How do you grip a protein surface where arginines and lysines sit among aromatic rings and exposed stretches of strand backbone? Each polar group that a binder covers gives up water and needs a partner in return. That was the problem posed by our target, a ribbon-helix-helix protein CopG domain-containing protein from unclassified Caudoviricetes.

The target sequence was: MTGIRVYTLLTPGQKAELTALAAKLDRSVSYLIGRAIKDHIGGRARYSSAEATKKVFTRTDKETADRVKAVAAANSVHEWEVVNAAVETYLEAQN

The starting binder, an antibody Fv, was: VH: EVQLQESGAELMKPGASVKISCKATGYTFTDHYIEWIKQRPGHSLEWIGEIDPGDGITYYNEKVKGKVTFTADASSNTAYMQLSSLTSEDSAVYYCARLYLGLDYWGQGTTLTVSS VL: DIELTQSPATLSVTPGDSVSLSCRASQSVRDEFHWYQQKSHESPRLLIKYASTLDSGIPSRFSGSGSGTDFTLSINSVETEDFGVYFCQQGYIVPETFGGGTKLDIK

Predicted complex (target, then binder):
């Protein structure tokens, strides 16, 4: 099943970096968030950023959305924080 | 100011095809999905689907499979919906809307009339 | 598909009355739930996003509450400009769906 909306909040810096990467790859920010979730979920020890204010979103499949939910529950954090951490890891891997 | 401007009303015969446009101004076109919504008299609002104008990825309501095609042209900031094999069931007002925090801006609507 | 059931279908009131409109989802839509107002011959207008946040420029007499499957739109002291049809909408799962609408009429 596809078409499940998943969102995160990004810092202005994260948003700018992701936007630049999307332009470089001829892709959308939404697409890159989807890749970040699929490739990097669950790899972080810490979650949340007090400065994350820019809401962005993607659509994904049920398996991926369920993994976001499960990781959030296991770490007692919001789903958007799990996605934020995945995006941060993705951006680091691109450097 | 954000604005979505749709193309004008259409009077079509059964079996024809039509392409409705939605020109976006006042924001970065590729940052937000464009959603398409149908409203027939006596019926509620019906989601037709959406397009990510950044890379052309689309999601369609299964009910319109094979009838509707979305495209987007980032160089003109314009989204398009093509309806094919028109029937009287396609007579409706068609809206485009921007997805941000909810559907926060809507086009003025395009009235399509399909009449023999 | 997620069915949104709005009630009542029609609500007749006098300006100054306070009202509540109900929308029930057949399964959880998380917070991807929004309310729209449509006046005669106009496009829908976003009123309330994410169940409870007023959109910019919407009067404070409007409020929203609920989560998961049960949602309520409240109008405190209805004004003549508020008459029209109100739709709930979920954007969580494809296909996105709207409720059947509640018509707010003058008594």
């Amino acid at each position: 099943m596809t078409g499940i909306r998943v969102y995160t909040l990004l810092t202005p810096g994260q948003k700018a970096e992701l936007t630049a990467l999307a332009a470089k790859l001829d892709r959308s920010v939404s697409y890159l968030i989807g890749r970040a979730i699929k490739d990097h979920i669950g790899g972080r020890a810490r979650y949340s950023s007090a400065e994350a204010t820019k809401k962005v979103f993607t659509r994904t499949d049920k398996e991926t959305a369920d993994r976001v939910k499960a990781v959030a529950a296991a770490n007692s954090v919001h789903e958007w924080e799990v996605v934020n951490a995945a995006v941060e890891t993705y951006l680091e891997a691109q450097n | 100011e954000v604005q979505l401007q749709e193309s004008g009303a259409e009077l079509m015969k059964p079996g024809a095809s039509v392409k409705i446009s939605c020109k976006a101004t006042g924001y970065t076109f590729t940052d937000h999905y464009i959603e398409w919504i149908k409203q027939r008299p006596g019926h509620s609002l019906e989601w037709i689907g959406e397009i990510d104008p950044g890379d052309g990825i689309t999601y369609y309501n299964e009910k319109v499979k094979g009838k509707v095609t979305f495209t987007a042209d980032a160089s003109s900031n314009t989204a398009y919906m093509q309806l094919s094999s028109l029937t009287s069931e396609d007579s409706a007002v068609y809206y485009c809307a921007r997805l941000y925090l909810g559907l926060d801006y809507w086009g003025q609507g395009t009235t399509l009339t399909v009449s023999s | 598909d997620i069915e949104l059931t709005q009630s009542p279908a029609t609500l007749s009131v006098t300006p100054g009355d306070s009202v509540s409109l109900s929308c029930r989802a057949s399964q959880s839509v998380r917070d991807e739930f929004h309310w729209y107002q449509q006046k005669s011959h106009e496009s829908p207008r976003l009123l309330i996003k994410y169940a409870s946040t007023l959109d910019s420029g919407i009067p404070s007499r409007f409020s929203g509450s609920g989560s998961g499957t049960d949602f309520t739109l409240s109008i405190n002291s209805v004004e003549t400009e508020d008459f029209g049809v109100y739709f709930c909408q979920q954007g969580y799962i494809v296909p996105e769906t709207f409720g059947g609408g509640t018509k707010l009429d003058i008594k």

The structures and outcomes here were all predicted by computation, and none was checked at the bench. Residues were numbered sequentially along each chain, rather than by an antibody convention.

At the start, heavy-chain E35 and E50 and light-chain E96 formed salt bridges with target R5, the latter two also reaching target R59. Light-chain Y92 and V94 paired their backbones with target R5 and G3. This design was the first incumbent, the best so far, and each mutant was built on and compared with the incumbent of the moment.

Once heavy-chain Y33I and Y59Q were made, the predicted grip was far looser. Heavy-chain Y33 had packed against and hydrogen-bonded to target S30, while heavy-chain Y59 lay against target G3 and R59. The mutant could not be placed reliably, and losing either ring might have been responsible.

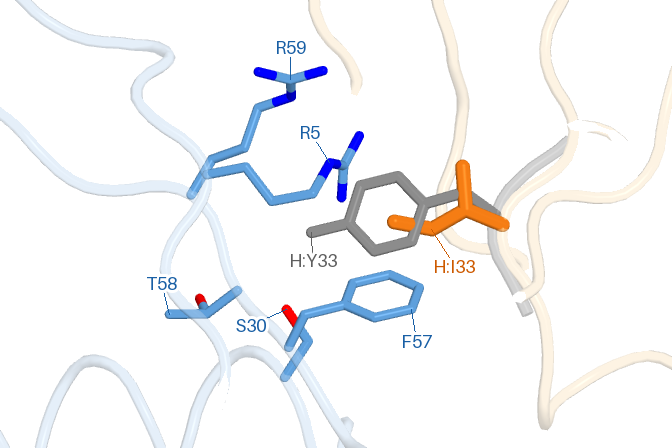
Heavy-chain Y33I is overlaid on the earlier pose near target S30, F57 and R59, with the old side chain gray, the new one orange and target residues blue. Throughout, dashed lines are the polar contacts of just the one model drawn; the text goes by what most predictions agree on, which may be fewer bonds.

Consider heavy-chain Y33E alone, which greatly worsened predicted binding. No dependable pose emerged. Glutamate can accept a hydrogen bond, but it presumably could not replace the broad face that tyrosine had offered target S30.

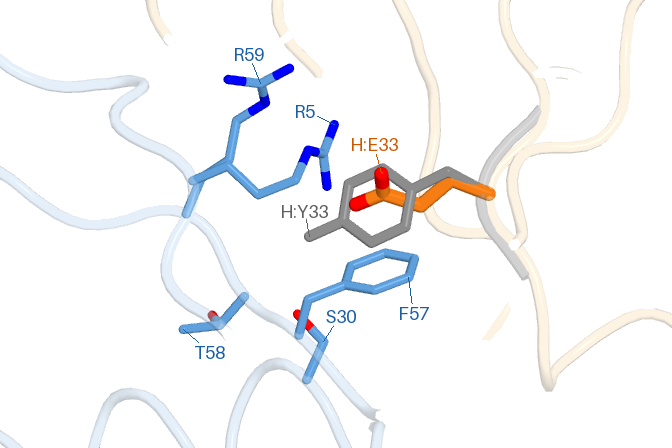
Heavy-chain Y33E is overlaid on the earlier pose near target R5, S30, F57 and R59.

Versus the incumbent, heavy-chain Y100V with light-chain E32N and G91Q was predicted to bind far worse. The tyrosine had only grazed target K55 and F57, and the glutamate target R5 and Y7, while the glycine backbone had hydrogen-bonded to target R5. With no trustworthy new structure, the contacts could not explain the loss.

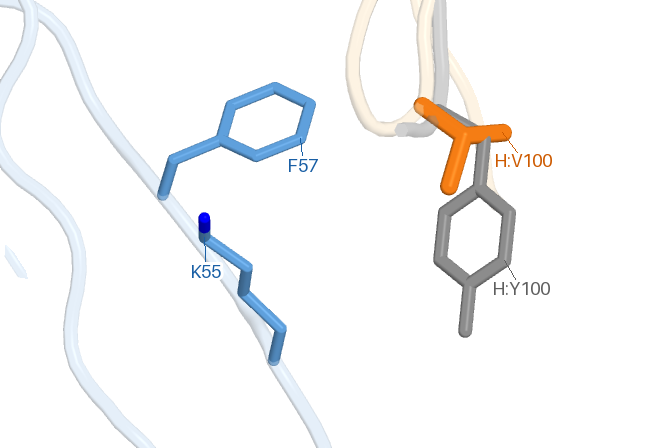
Heavy-chain Y100V is superimposed on the earlier pose beside target K55 and F57.

What heavy-chain L101K and light-chain I93W did to modelled binding was weaken it sharply. The leucine had rested against target K55, and the isoleucine had brushed target G3, I4 and R59. Lysine beside lysine may have been repulsive, or tryptophan too bulky, but the mutant's placement was uncertain.

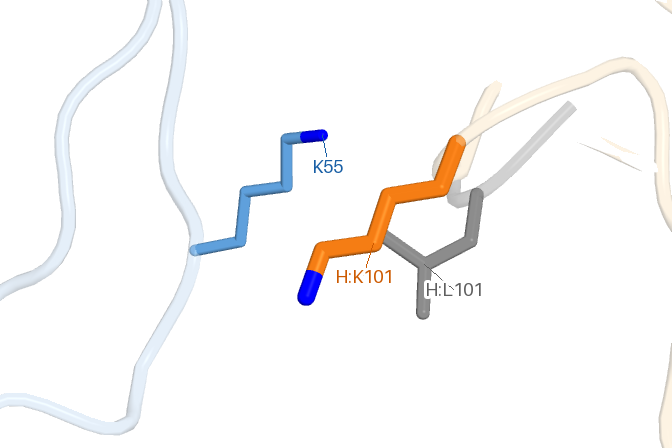
Heavy-chain L101K is laid onto the earlier pose beside target K55.

Basically, heavy-chain E50I, D55G and Y59R pushed predicted binding far downward. The aspartate had only skimmed target R27, S28 and Y31. The other mutations removed a salt-bridge partner of target R5 and R59 and put a positive charge where tyrosine had covered that same R59. Charge mismatch was plausible, though there was no reliable pose to check.

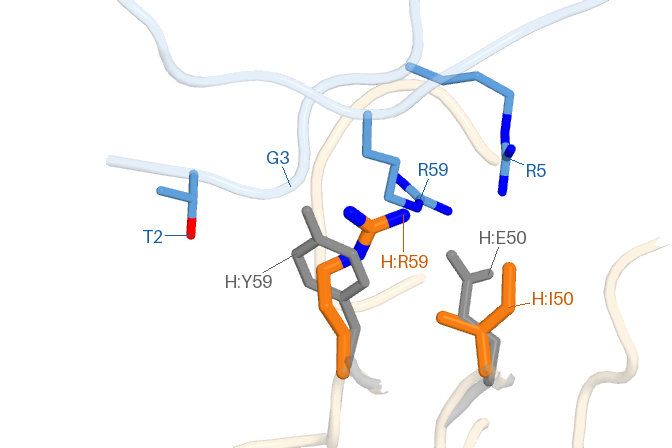
Heavy-chain Y59R and E50I are overlaid on the earlier pose near target G3, R5 and R59.

The mutant with heavy-chain L99N and light-chain E32Y behaved in the model as an improved binder. The leucine had hardly reached target R5, whereas the asparagine hydrogen-bonded to target K55. The tyrosine, replacing a marginal glutamate contact, packed against target V6 and Y7 and hydrogen-bonded to the latter's backbone, plausibly a good match for an exposed strand. The pose shifted too, bringing heavy-chain D31 into a salt bridge with target K54 and heavy-chain Y33 against target V56. Neither mutation could claim sole credit, and both entered the new incumbent.

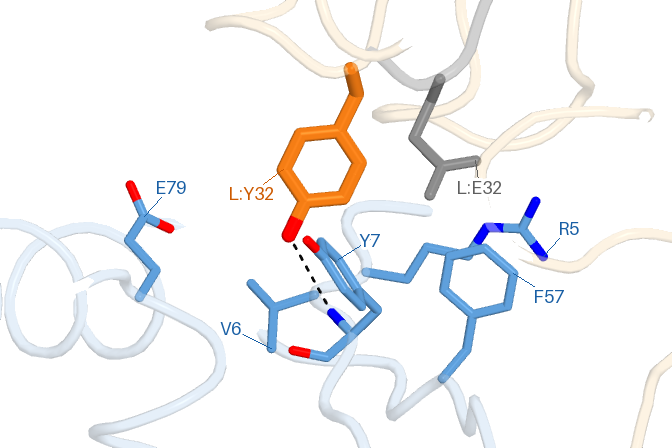
Light-chain E32Y is shown with target R5, V6 and Y7.

With heavy-chain H32D and D55I and light-chain Y92E in place, the computed grip became far looser. Both heavy-chain residues had been peripheral, but light-chain Y92 had covered target I4 while pairing with the backbone of target R5. Glutamate may have been a poor neighbour for that isoleucine, although no convincing pose was found.

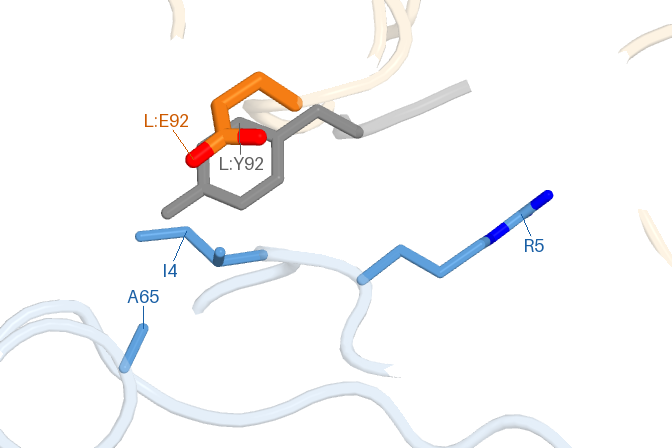
Light-chain Y92E is shown with target I4, R5 and A65.

Now consider heavy-chain H32T with light-chain V94W, which made predicted binding much worse. The histidine had merely brushed target T53, K54 and K55. The valine had fitted against target G3 and R5, bonding backbone to backbone with the glycine. Tryptophan might have crowded that pairing, but the new geometry remained unresolved.

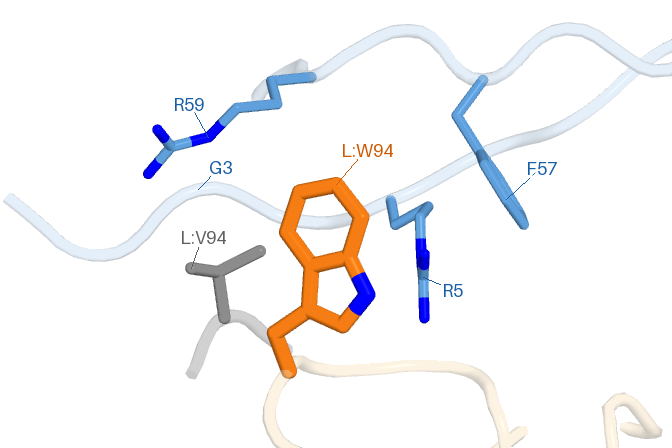
Light-chain V94W is shown with target G3, R5, F57 and R59.

Against the incumbent, heavy-chain E35M with light-chain Y32H was expected to bind worse. The glutamate had by then only a slight contact with target R5, and methionine made no lasting contact. Histidine still leaned on target Y7, but lost the bond to its backbone and the packing against target V6, perhaps through shorter reach. Light-chain G91 also lost its hydrogen bond to target R5.

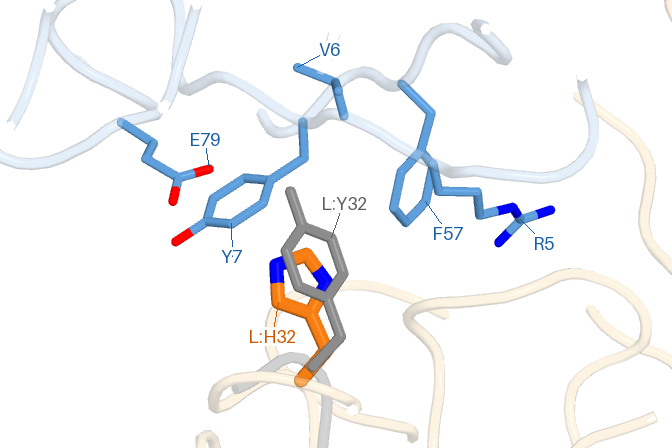
Light-chain Y32H is shown with target R5, V6 and Y7.

What heavy-chain G102K with light-chain V94N and E96D did to predicted binding was weaken it greatly. The glycine had just reached target K55, so a lysine there risked repulsion. Asparagine may have fitted less well than valine against target G3 and R5, and aspartate may have been too short to keep glutamate's salt bridge to target R5. Without a reliable pose, these remained guesses.

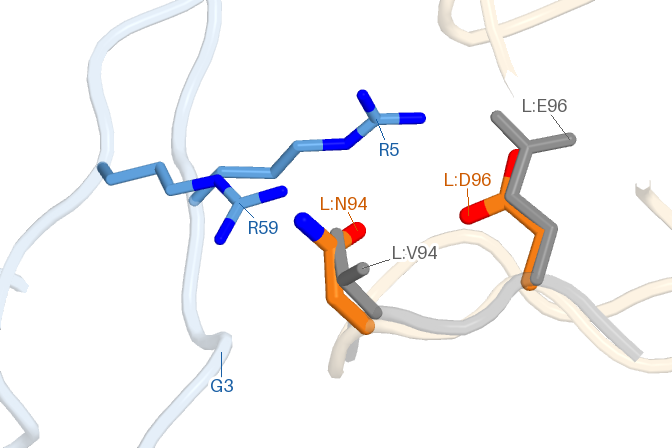
Light-chain V94N and E96D are overlaid on the earlier pose near target G3, R5 and R59.

Basically, heavy-chain L101E pushed predicted binding upward. The leucine had come to lie against target Y7, whereas glutamate lay along target K55 and formed a salt bridge with it. Complementary charge was a likely contributor, but the whole pose moved as well. Heavy-chain Y33 and D52 regained hydrogen bonds to target S30 and S28, respectively, and heavy-chain D31 let go of target K54. This mutant became the incumbent.

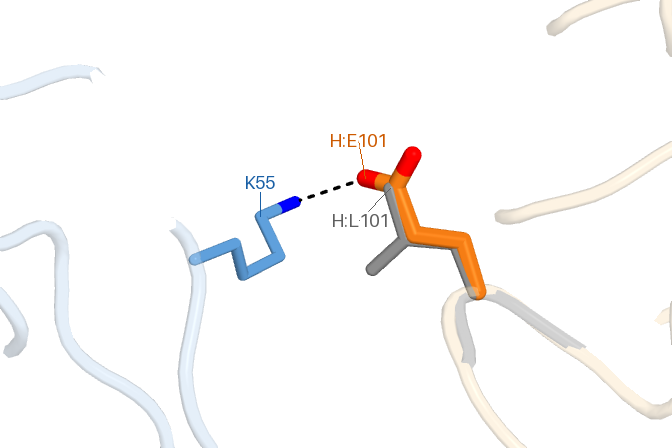
Heavy-chain L101E is shown beside target K55, with the old binder laid onto the new pose.

The mutant with heavy-chain Y33W, D55F and E101Y behaved in the model as a compromised binder. Tryptophan kept the hydrogen bond to target S30 and added packing against it and target F57. Heavy-chain D55, however, had by now acquired a salt bridge to target R27 and hydrogen bonds to target S28, and phenylalanine offered only packing against target R27 and Y31. The new tyrosine likewise touched target K55 without a salt bridge. Those polar losses may have outweighed the added packing.

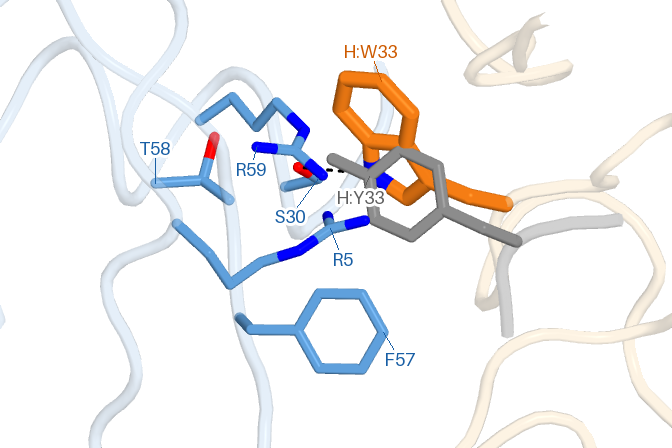
Heavy-chain Y33W is shown with target S30, F57 and R59.

Once heavy-chain D55Y was made on its own, the predicted grip was looser than the incumbent's. Tyrosine rested against target R27, but the salt bridge was gone, along with the hydrogen bonds to the side chain and backbone of target S28. This target loop seemed to prefer a small carboxylate to a ring.

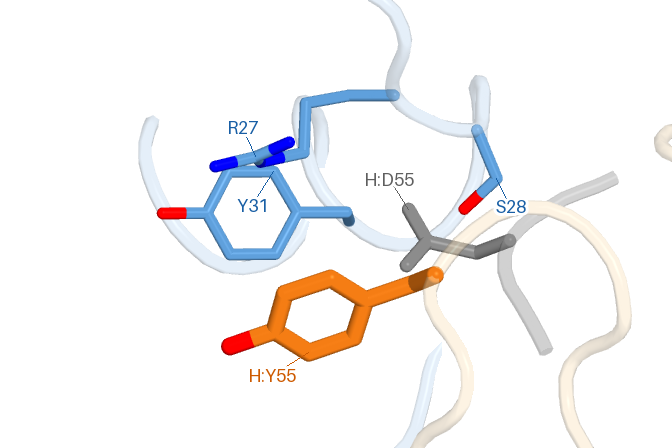
Heavy-chain D55Y is shown with target R27, S28 and Y31.

Consider heavy-chain H32A with light-chain G91D, which worsened predicted binding. Neither the histidine nor the alanine had a persistent target contact. Aspartate kept glycine's backbone hydrogen bond to target R5, added one to target R59 and formed a salt bridge with target R5, while heavy-chain Y100 slipped off target F57. These mostly favorable-looking contacts did not explain the loss; perhaps the histidine had supported its own loop.

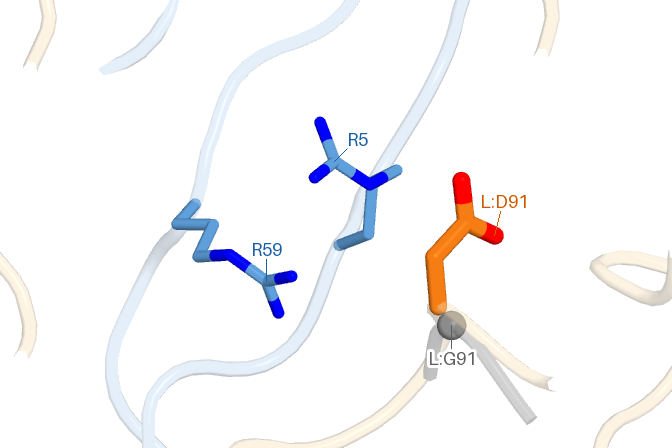
Light-chain G91D is shown with target R5 and R59.

Versus the incumbent, heavy-chain D31E and Y33W with light-chain G91D was predicted to bind better. Heavy-chain position 31 stayed peripheral, grazing target K15 and now T19. Tryptophan retained tyrosine's hydrogen bond to target S30 while spreading across target S30, F57 and R59. Light-chain D91 again engaged target R5 and R59, and light-chain D31 gained a hydrogen bond to target Y7, although heavy-chain E101 lost its salt bridge to target K55. The tryptophan and the new aspartate had each appeared in a losing mutant, so their company seemed to matter. All three mutations entered the new incumbent, with none individually credited.

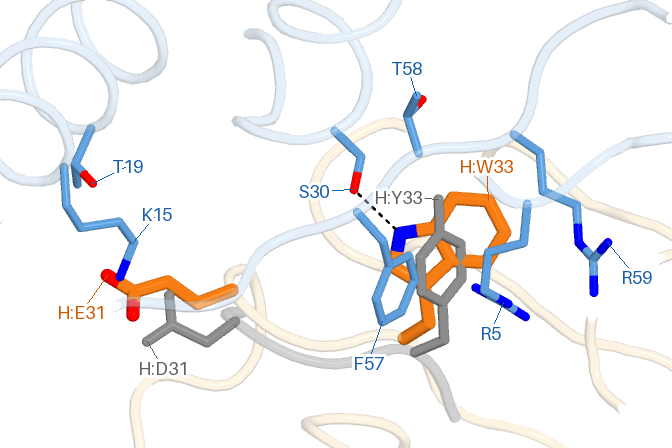
Heavy-chain Y33W and D31E are shown with target K15, T19, S30, F57 and R59.

What heavy-chain D55Y and Y59S did to computed binding was weaken it sharply. Tyrosine again gave up the aspartate's polar bonds to target R27 and S28, keeping only packing against target R27 and Y31. Serine made no lasting contact where heavy-chain Y59 had covered target G3 and R59. The drop exceeded that for heavy-chain D55Y alone, suggesting that the lost ring mattered, though the incumbent had changed in between.

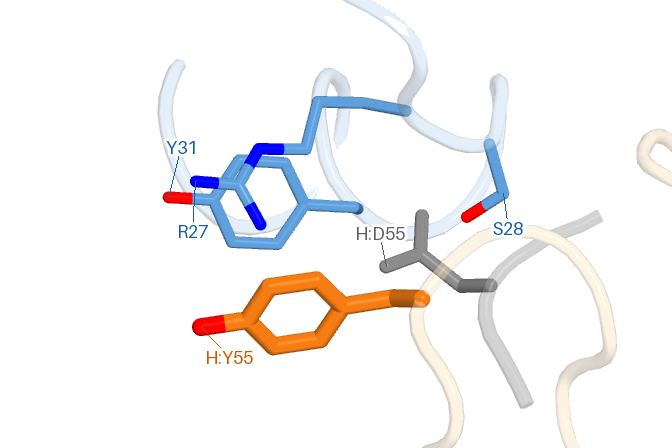
Heavy-chain D55Y is shown beside target R27, S28 and Y31.

Basically, heavy-chain W33N with light-chain I93P and V94I pushed predicted binding far downward. Asparagine held none of tryptophan's contacts with target S30, F57 and R59. Proline lay against target M1 instead of I4, and the backbone pairing at light-chain position 94 moved from target G3 to T2. The missing ring, the slipped pairing or both could have been to blame.

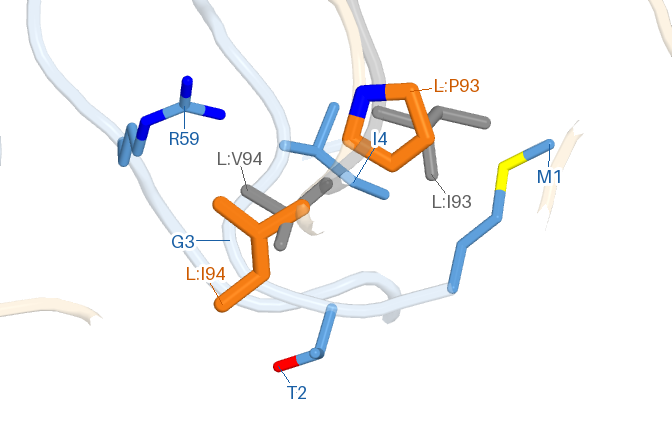
Light-chain V94I and I93P are shown with target M1, T2, G3, I4 and R59.

The best design overall therefore carried heavy-chain D31E, Y33W, L99N and L101E with light-chain E32Y and G91D. It was predicted to bind far better than the start, with a confidently modelled interface.

Its sequence was: VH: EVQLQESGAELMKPGASVKISCKATGYTFTEHWIEWIKQRPGHSLEWIGEIDPGDGITYYNEKVKGKVTFTADASSNTAYMQLSSLTSEDSAVYYCARNYEGLDYWGQGTTLTVSS VL: DIELTQSPATLSVTPGDSVSLSCRASQSVRDYFHWYQQKSHESPRLLIKYASTLDSGIPSRFSGSGSGTDFTLSINSVETEDFGVYFCQQDYIVPETFGGGTKLDIK

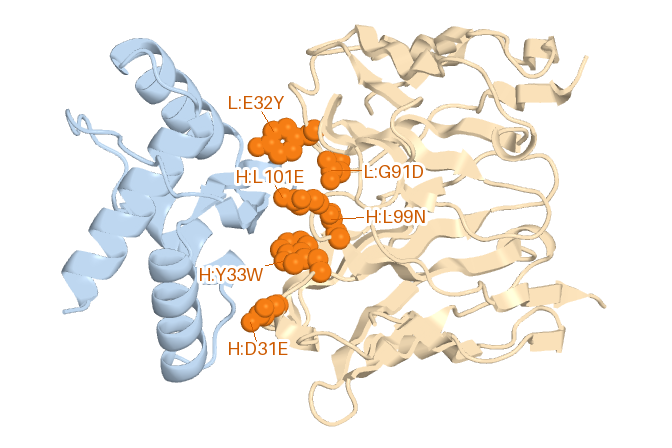
The final complex is shown with the target pale blue, the binder pale orange and the side chains that differ from the start as orange spheres.

So what did this target want? The predictions favored carboxylates facing its arginines: heavy-chain E35 and E50 and light-chain D91 and E96 around target R5 and R59, and heavy-chain D55 at target R27, joined by heavy-chain D52 in bonding to target S28. Beside target K55, they preferred glutamate to leucine at heavy-chain position 101, although that salt bridge did not persist.

They also favored aromatic faces among those charges: tryptophan or tyrosine at heavy-chain position 33 over target S30, heavy-chain Y59 against target G3 and R59, and light-chain Y32 along target R5, V6 and Y7. Light-chain Y92 and a compact V94 held the backbone pairing with target R5 and G3.

The clearest things to avoid, from single mutations, were glutamate in place of the ring at heavy-chain position 33 and a ring in place of heavy-chain D55. More tentatively, the predictions disfavored positive charges beside target K55 or R59, and light-chain changes that crowded or shifted the backbone pairing.